Student: The target is a protein annotated as "Cytoplasmic protein-related", possibly just one domain of it.

Target sequence: MSDLISSFLNKKNLIAIIGASNNQSKYGYIVLKDLITAGFENLIPINLNEKEILGKKAYQSLRNFHETEKKDIDVVITIVPPKITEKVVKECHEMNVKKIWMQPGSENQTAIDFCKENGIDCIHDLCIMIKRKDFEPNSKKEKEN

Starting minibinder: NEEIKKILQEILDKLSDAYITLEILQSEDMLKEMLGKEEYEKIAKDLKENAPIMKETKERIKKRMDILKELIAQ

Computed backbone of the complex, before any changes:
Amino acid sequence: MSDLISSFLNKKNLIAIIGASNNQSKYGYIVLKDLITAGFENLIPINLNEKEILGKKAYQSLRNFHETEKKDIDVVITIVPPKITEKVVKECHEMNVKKIWMQPGSENQTAIDFCKENGIDCIHDLCIMIKRKDFEPNSKKEKEN
Amino acid sequence: NEEIKKILQEILDKLSDAYITLEILQSEDMLKEMLGKEEYEKIAKDLKENAPIMKETKERIKKRMDILKELIAQ
Repeated sequence: MSDLISSFLNKKNLIAIIGASNNQSKYGYIVLKDLITAGFENLIPINLNEKEILGKKAYQSLRNFHETEKKDIDVVITIVPPKITEKVVKECHEMNVKKIWMQPGSENQTAIDFCKENGIDCIHDLCIMIKRKDFEPNSKKEKEN
Repeated sequence: NEEIKKILQEILDKLSDAYITLEILQSEDMLKEMLGKEEYEKIAKDLKENAPIMKETKERIKKRMDILKELIAQ
């Protein structure tokens, strides 16, 4: 598990955030801002209606990003209702995305099972903002290894 | 029932927000980063005194979220 989580948190990953938001009270904004502040530079906000979020160009979908930028996405974070996450995992499979982080409340068993059946590593029930603190250079847990 | 599922989804959304907020409130490192050390120290005593209730509340919310996810999936 620890090696799996650290592979998601590699700062060289191109990380799409589905459900990113300009609304400062929503976790789609808070998570994106948290990762920017933590030094993640390759973040791609995905939102149907926004062209820019926290100074970053936003895209309408994973496919829209891929077709526009001609780059493969390494990790997808979902901050959307579980029924939308069900659609997202199917799109990830089609696009050969192998790592999906479902924020608490964004997952359901259908989406989790789909990932297992199709060789997609998924993390659920864990908040990325909290878990990334465990993997920072000054973490007591990291120093004990 | 489609109408009931929409109501359950709205409740699930609100509980999810509360769950994540409670997780943040229980993370000293996250709060210090979000607020700054000075502002964190102003509320640290209250957070410590309320930690058991916040943990219990988070666990109860998680159980309700799990139930709602199952009901919506049917």

Everything said here about structure and binding comes from computational prediction, not measurement.

Is S16K, in the binder's first helix, bad news for predicted binding?

Tutor: Yes, predicted binding suffers. A small serine becomes a long, positively charged lysine, but neither version settles reliably on the target, so contacts cannot tell us why. The starting design remains the parent, the one each new mutation is made on and compared with.

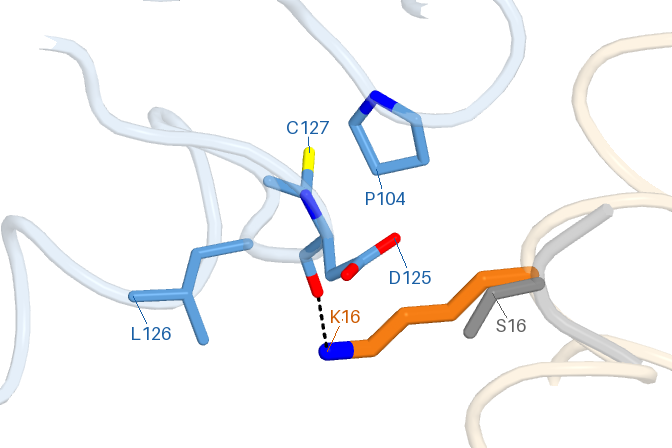
S16K with the two designs superimposed near target Pro104, Asp125 and Cys127, with the old side chain gray, the new one orange and target residues blue. These views use one predicted model apiece and draw its polar contacts as dashes; some don't hold up in repeat predictions, and the text doesn't count them.

Student: Does I20Y, a turn along that helix, hurt or help?

Tutor: It is predicted to hurt. Tyrosine puts a large ring and a hydroxyl in place of a branched hydrocarbon. With placement uncertain before and after, I can't point to a clash, and we keep isoleucine.

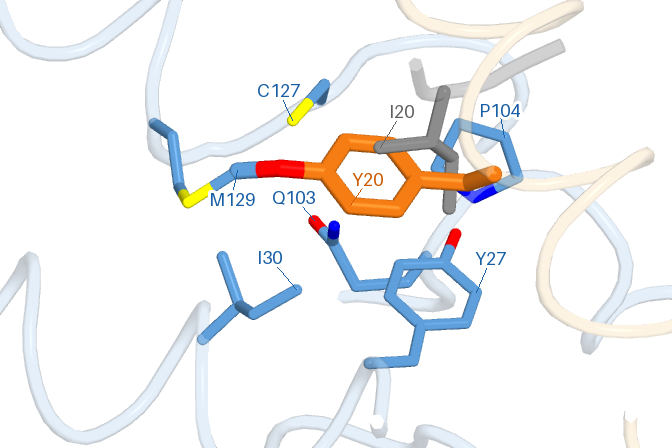
I20Y with target Tyr27, Pro104 and Met129.

Student: Up, down or flat: binding after D17I, also in the first helix?

Tutor: Down, in the prediction. Trading a negative charge for a hydrophobic side chain still gives no dependable binding mode, so the cause is unclear. The binder retains Asp17.

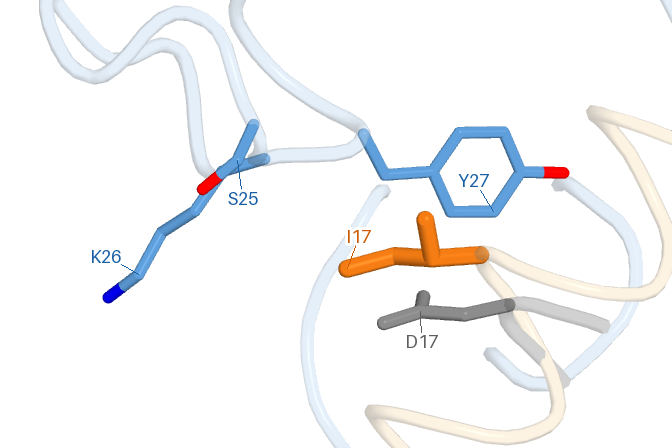
D17I with target Ser25, Lys26 and Tyr27.

Student: Would S27D, in the loop after that helix, tighten or loosen the grip?

Tutor: Loosen it, the models suggest. The loop gains a negative charge, but neither design docks convincingly enough to reveal a partner or a repulsion. The parent stands.

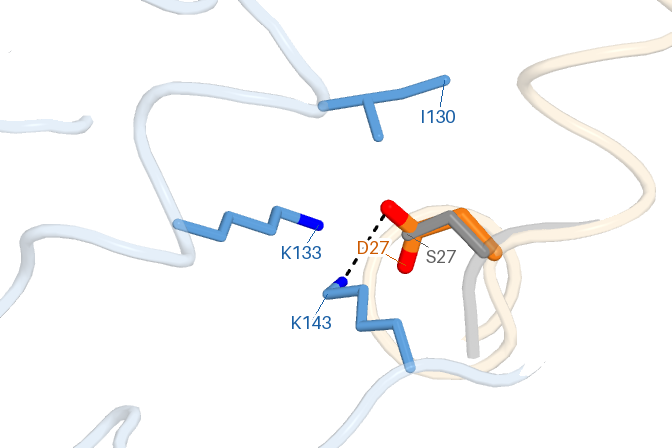
S27D with target Ile130, Lys133 and Lys143.

Student: In which direction does D29E, in the second helix, push binding?

Tutor: Nowhere much; predicted binding stays put. Glutamate keeps the charge and adds one carbon of reach, and the binder's position remains unresolved. We don't carry it forward.

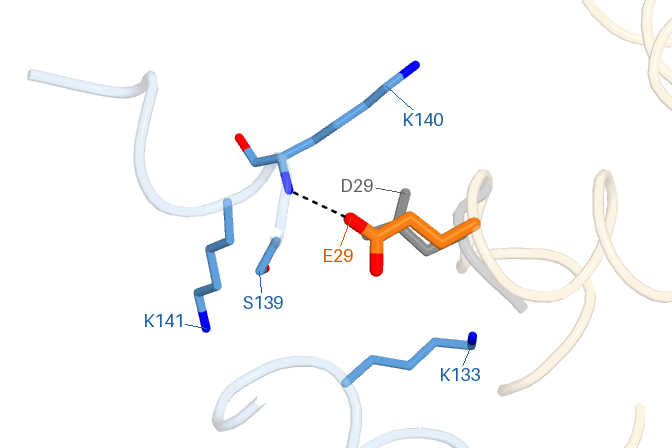
D29E with target Lys133, Ser139 and Lys140.

Student: Is E33Y, further along the second helix, bad news?

Tutor: Yes, binding is expected to weaken. An aromatic ring replaces a carboxylate, with no trustworthy contacts on either side to explain the drop. The binder's Glu33 stays.

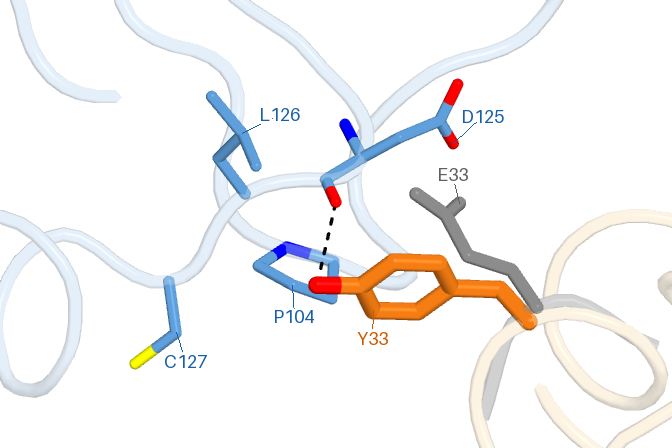
E33Y with the two designs superimposed near target Pro104, Asp125 and Cys127.

Student: Tell me whether I20Q hurts or helps.

Tutor: It hurts predicted binding, so it is dropped. Both a polar amide and an aromatic ring have now fared worse than isoleucine here. That hints at a preference for a compact hydrophobic group, though neither this variant nor the parent docks clearly enough to confirm it.

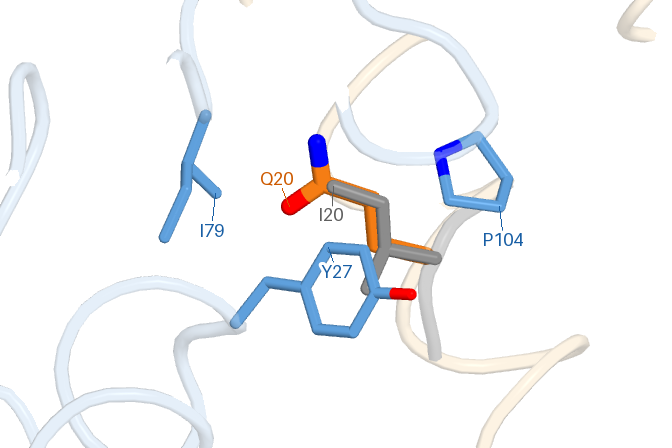
I20Q with the two designs superimposed near target Tyr27, Ile79 and Pro104.

Student: After K62Q, in the third helix, is binding up, down or flat?

Tutor: The computed answer is down. Glutamine is polar but lacks lysine's positive charge. The charge may matter, but both placements are too uncertain to show how. We keep lysine.

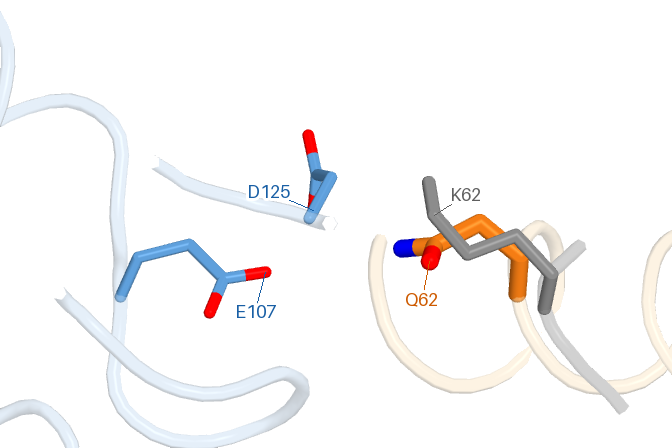
K62Q with target Glu107 and Asp125.

Student: Would M30L, in the second helix, tighten or loosen the hold?

Tutor: Tighten it greatly, by prediction. With methionine the binder had no well-defined position; now it has one, with its Leu30 nestled against target Met129, Ile130 and Lys133. Those offer a largely hydrophobic surface, counting the lysine's carbon stem. Leucine is branched and less flexible than methionine, so it probably fits more snugly. This becomes the parent.

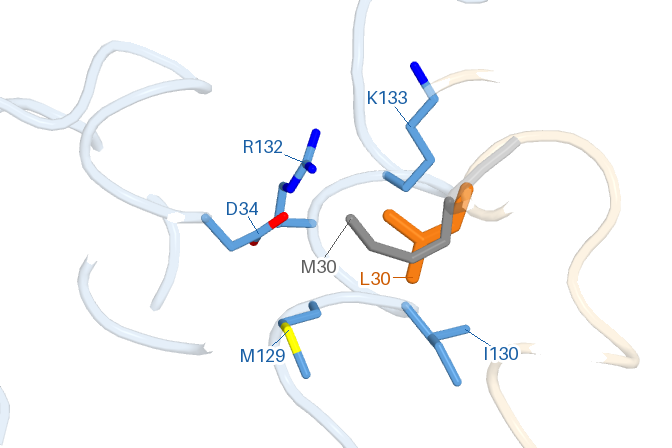
M30L with target Met129, Ile130 and Lys133.

Student: Which way does S27H push binding?

Tutor: Sharply upward, in the models. The binder's Ser27 only grazed target Ile130. Histidine rests against target Ile130 and Lys133 and forms a hydrogen bond with target Asp134. A polar ring seems well suited to a spot where hydrophobic surface meets a carboxylate, while aspartate, tried earlier, offers no ring and might repel that charge. S27H joins M30L in the parent.

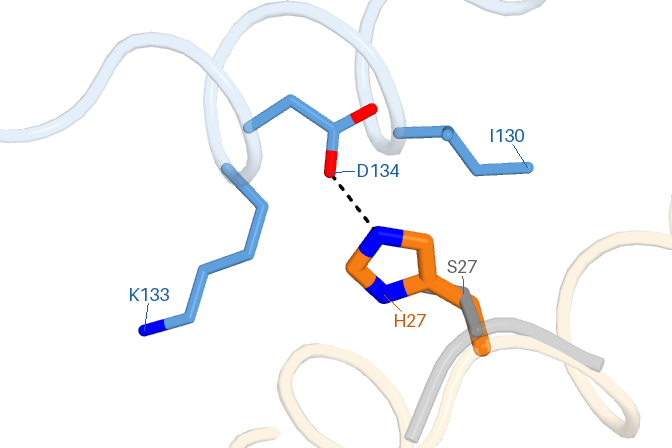
S27H with target Ile130, Lys133 and Asp134.

Student: Is K62E bad news for binding?

Tutor: Yes, modelled binding declines. The binder's Lys62 formed a salt bridge with target Asp125, whereas glutamate finds no lasting partner. A new contact between binder Lys69 and target Pro82 doesn't make up the difference. Since glutamine also did worse, the positive charge looks useful, and lysine stays.

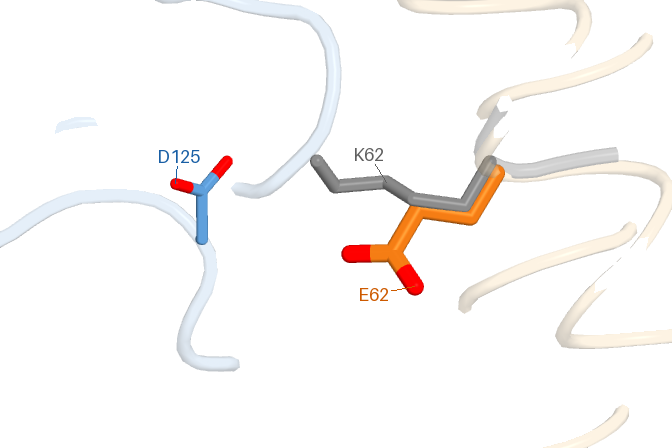
K62E with target Asp125.

Student: Does L30H hurt or help?

Tutor: It hurts badly, according to the prediction. Leucine's contacts with target Met129, Ile130 and Lys133 give way to a binder that can no longer be placed reliably. A flat, polar ring probably suits this patch poorly, and since methionine also fell short, shape seems to matter along with hydrophobicity. We keep leucine.

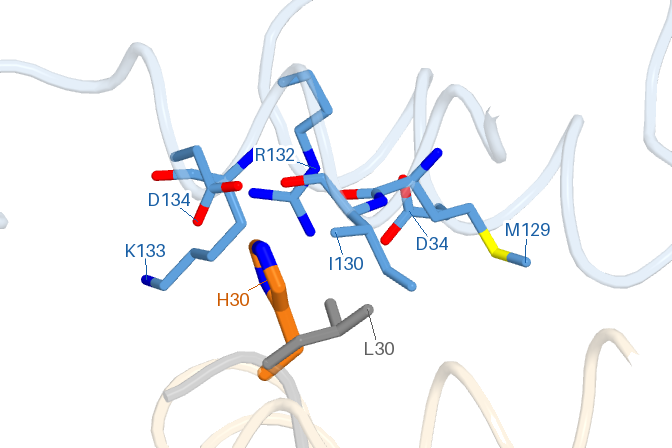
L30H with the two designs superimposed near target Met129, Ile130 and Lys133.

Student: Up, down or flat after I11E, in the first helix?

Tutor: Up, the models say. Neither isoleucine nor glutamate touches the target consistently, so the contacts don't explain the gain. An indirect effect on the binder's own helices or overall charge is possible, but that is a guess. The parent now carries M30L+S27H+I11E.

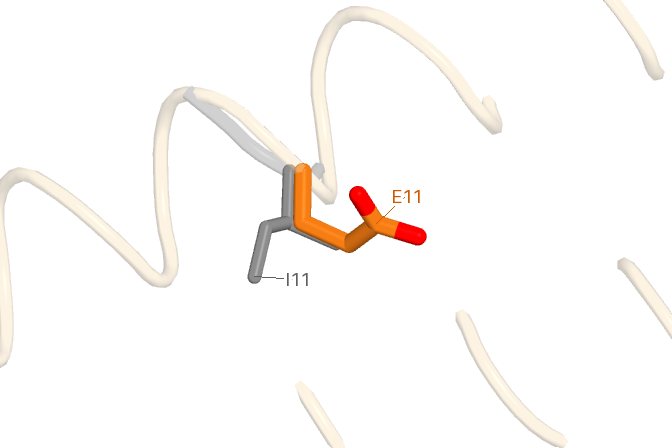
I11E, with no target residue near enough to draw.

Student: Would M65A, in the third helix, tighten or loosen the grip?

Tutor: Loosen it considerably, in the prediction. The binder's Met65 brushed target Pro104 and Gly105; alanine loses that touch, and binder Lys69 also comes away from target Gly105. Such light contacts hardly account for so large a drop, so methionine's bulk may also support the binder's helices. It stays.

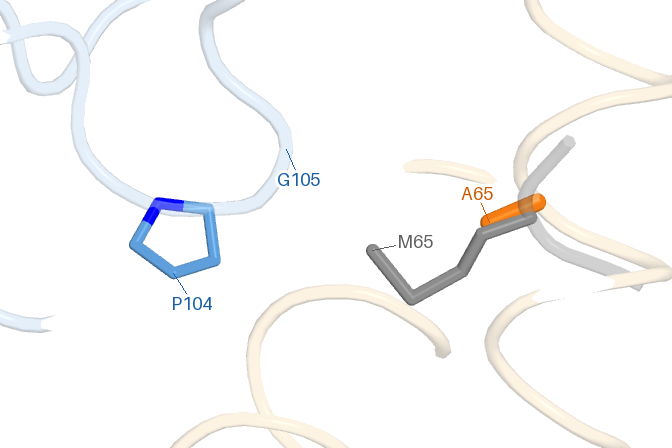
M65A with target Pro104 and Gly105.

Student: In which direction does S16T move binding?

Tutor: Predicted binding stays roughly where it was. Serine lay lightly against target Pro104 and Gly105, and threonine, with its extra methyl, sits more firmly on Gly105. Given the earlier result with lysine, this position may favor small side chains. The parent keeps serine.

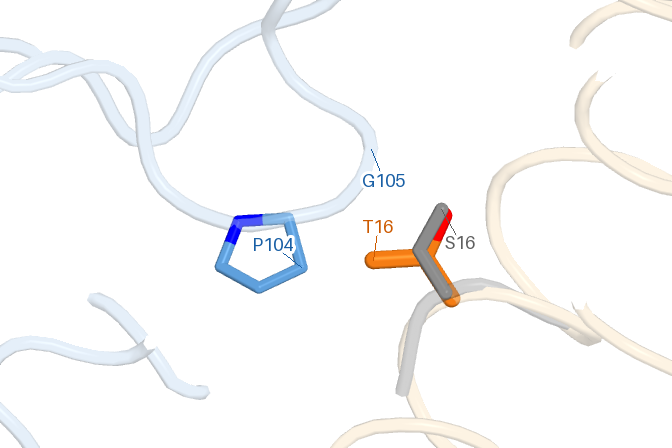
S16T with target Pro104 and Gly105.

Student: Is D13S, in the first helix, bad news?

Tutor: No, the prediction is neutral. Neither residue holds on to the target. Binder Gln9 leaves target Pro81 and binder Lys69 leaves target Gly105 at little apparent cost, suggesting those contacts are dispensable. The parent is unchanged.

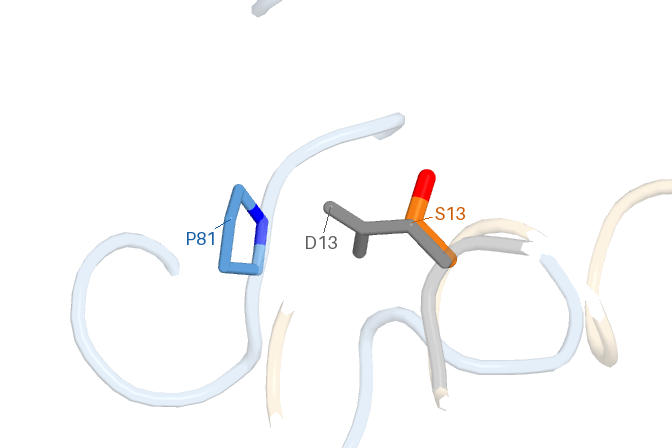
D13S with target Pro81.

Student: Does I20L hurt or help?

Tutor: It is expected to hurt. The binder's Ile20 lies against target Tyr27 and Pro104; leucine keeps Tyr27 but exchanges Pro104 for Cys127. Binder Gln9, Leu12 and Tyr19 also lose hold of target Pro81, Pro82 and Pro104, respectively. Leucine is the same size but branches farther from the backbone, which may shift the helix. Isoleucine has outdone tyrosine, glutamine and leucine, and it stays.

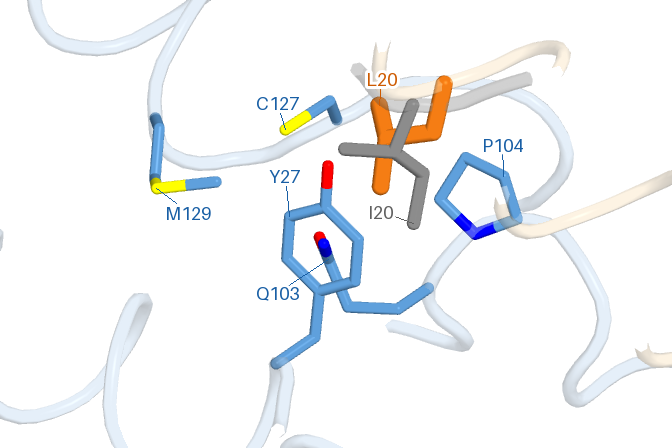
I20L with target Tyr27, Pro104 and Cys127.

Student: Is binding up, down or flat after H27F?

Tutor: Far down, as computed. The binder's His27 touched target Ile130, Lys133 and Asp134, hydrogen bonding to the last; with phenylalanine, the whole binding mode becomes uncertain. Phenylalanine keeps a ring but is larger and cannot make that bond, so a ring alone seems insufficient. We keep histidine.

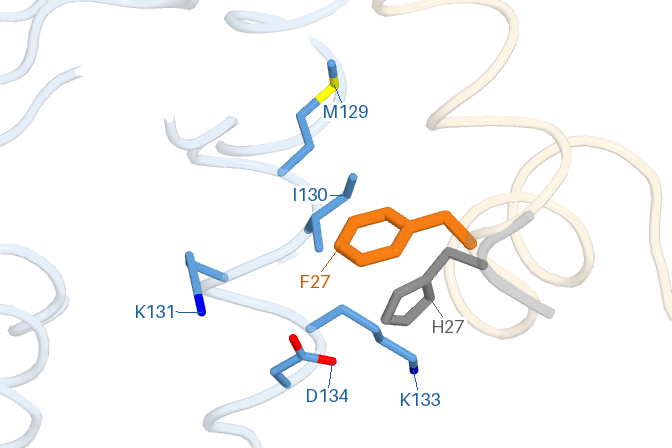
H27F with the two designs superimposed near target Ile130, Lys133 and Asp134.

Student: Would E41A, in the third helix, tighten or loosen the hold?

Tutor: Neither, likely, going by the prediction. Glutamate has no persistent contact with the target and alanine adds none, which fits a position outside the interface. It isn't carried forward.

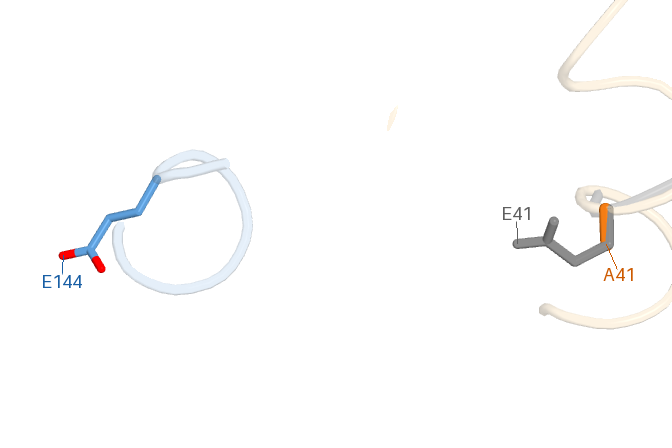
E41A with target Glu144.

Student: Which design comes out best overall?

Tutor: The one carrying M30L+S27H+I11E. It is predicted to bind far better than the starting design, with a confidently modelled interface.

Its sequence: NEEIKKILQEELDKLSDAYITLEILQHEDLLKEMLGKEEYEKIAKDLKENAPIMKETKERIKKRMDILKELIAQ

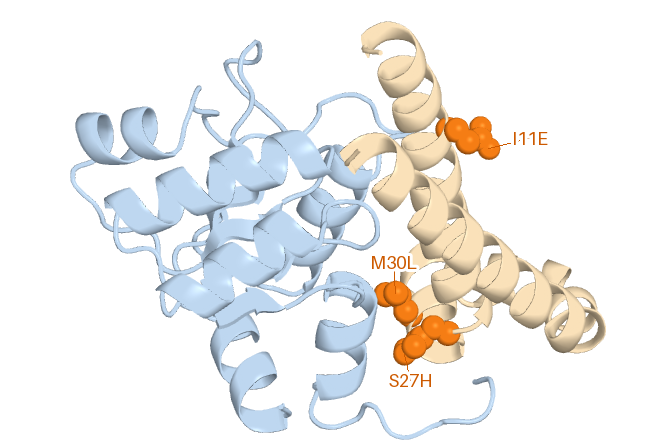
The whole final complex, with the target pale blue, the binder pale orange and the side chains that differ from the start as orange spheres.

Student: So what does this target want from a binder?

Tutor: Above all, the predictions favor a close fit to the target helix bearing Met129, Ile130, Lys133 and Asp134. That means a branched hydrophobic leucine at binder position 30, and at 27 a histidine that can both lie against the helix and hydrogen bond to Asp134. Nearby, binder Glu33 forms salt bridges with target Arg132 and Lys133, although it also sits close to the like charges of target Asp34 and Glu136.

Along the binder's first helix, they favor isoleucine at 20, against target Tyr27 and Pro104, and a small residue at 16. Binder Asp17, Thr21 and Ile24 also meet target Tyr27, the threonine through a hydrogen bond. Glutamate is preferred to isoleucine at 11, for reasons the contacts don't reveal.

In the third helix, they favor methionine's bulk at 65 and lysine at 62, although that lysine's salt bridge to target Asp125 is not a steady feature of the final model. Binder Lys69 pairs with target Glu107, but was never varied. Binder positions 13 and 41 tolerate smaller, uncharged residues.

The predictions weigh against a polar ring at binder position 30, phenylalanine or aspartate at 27, alanine at 65, loss of the positive charge at 62, and even as mild a change as leucine at 20.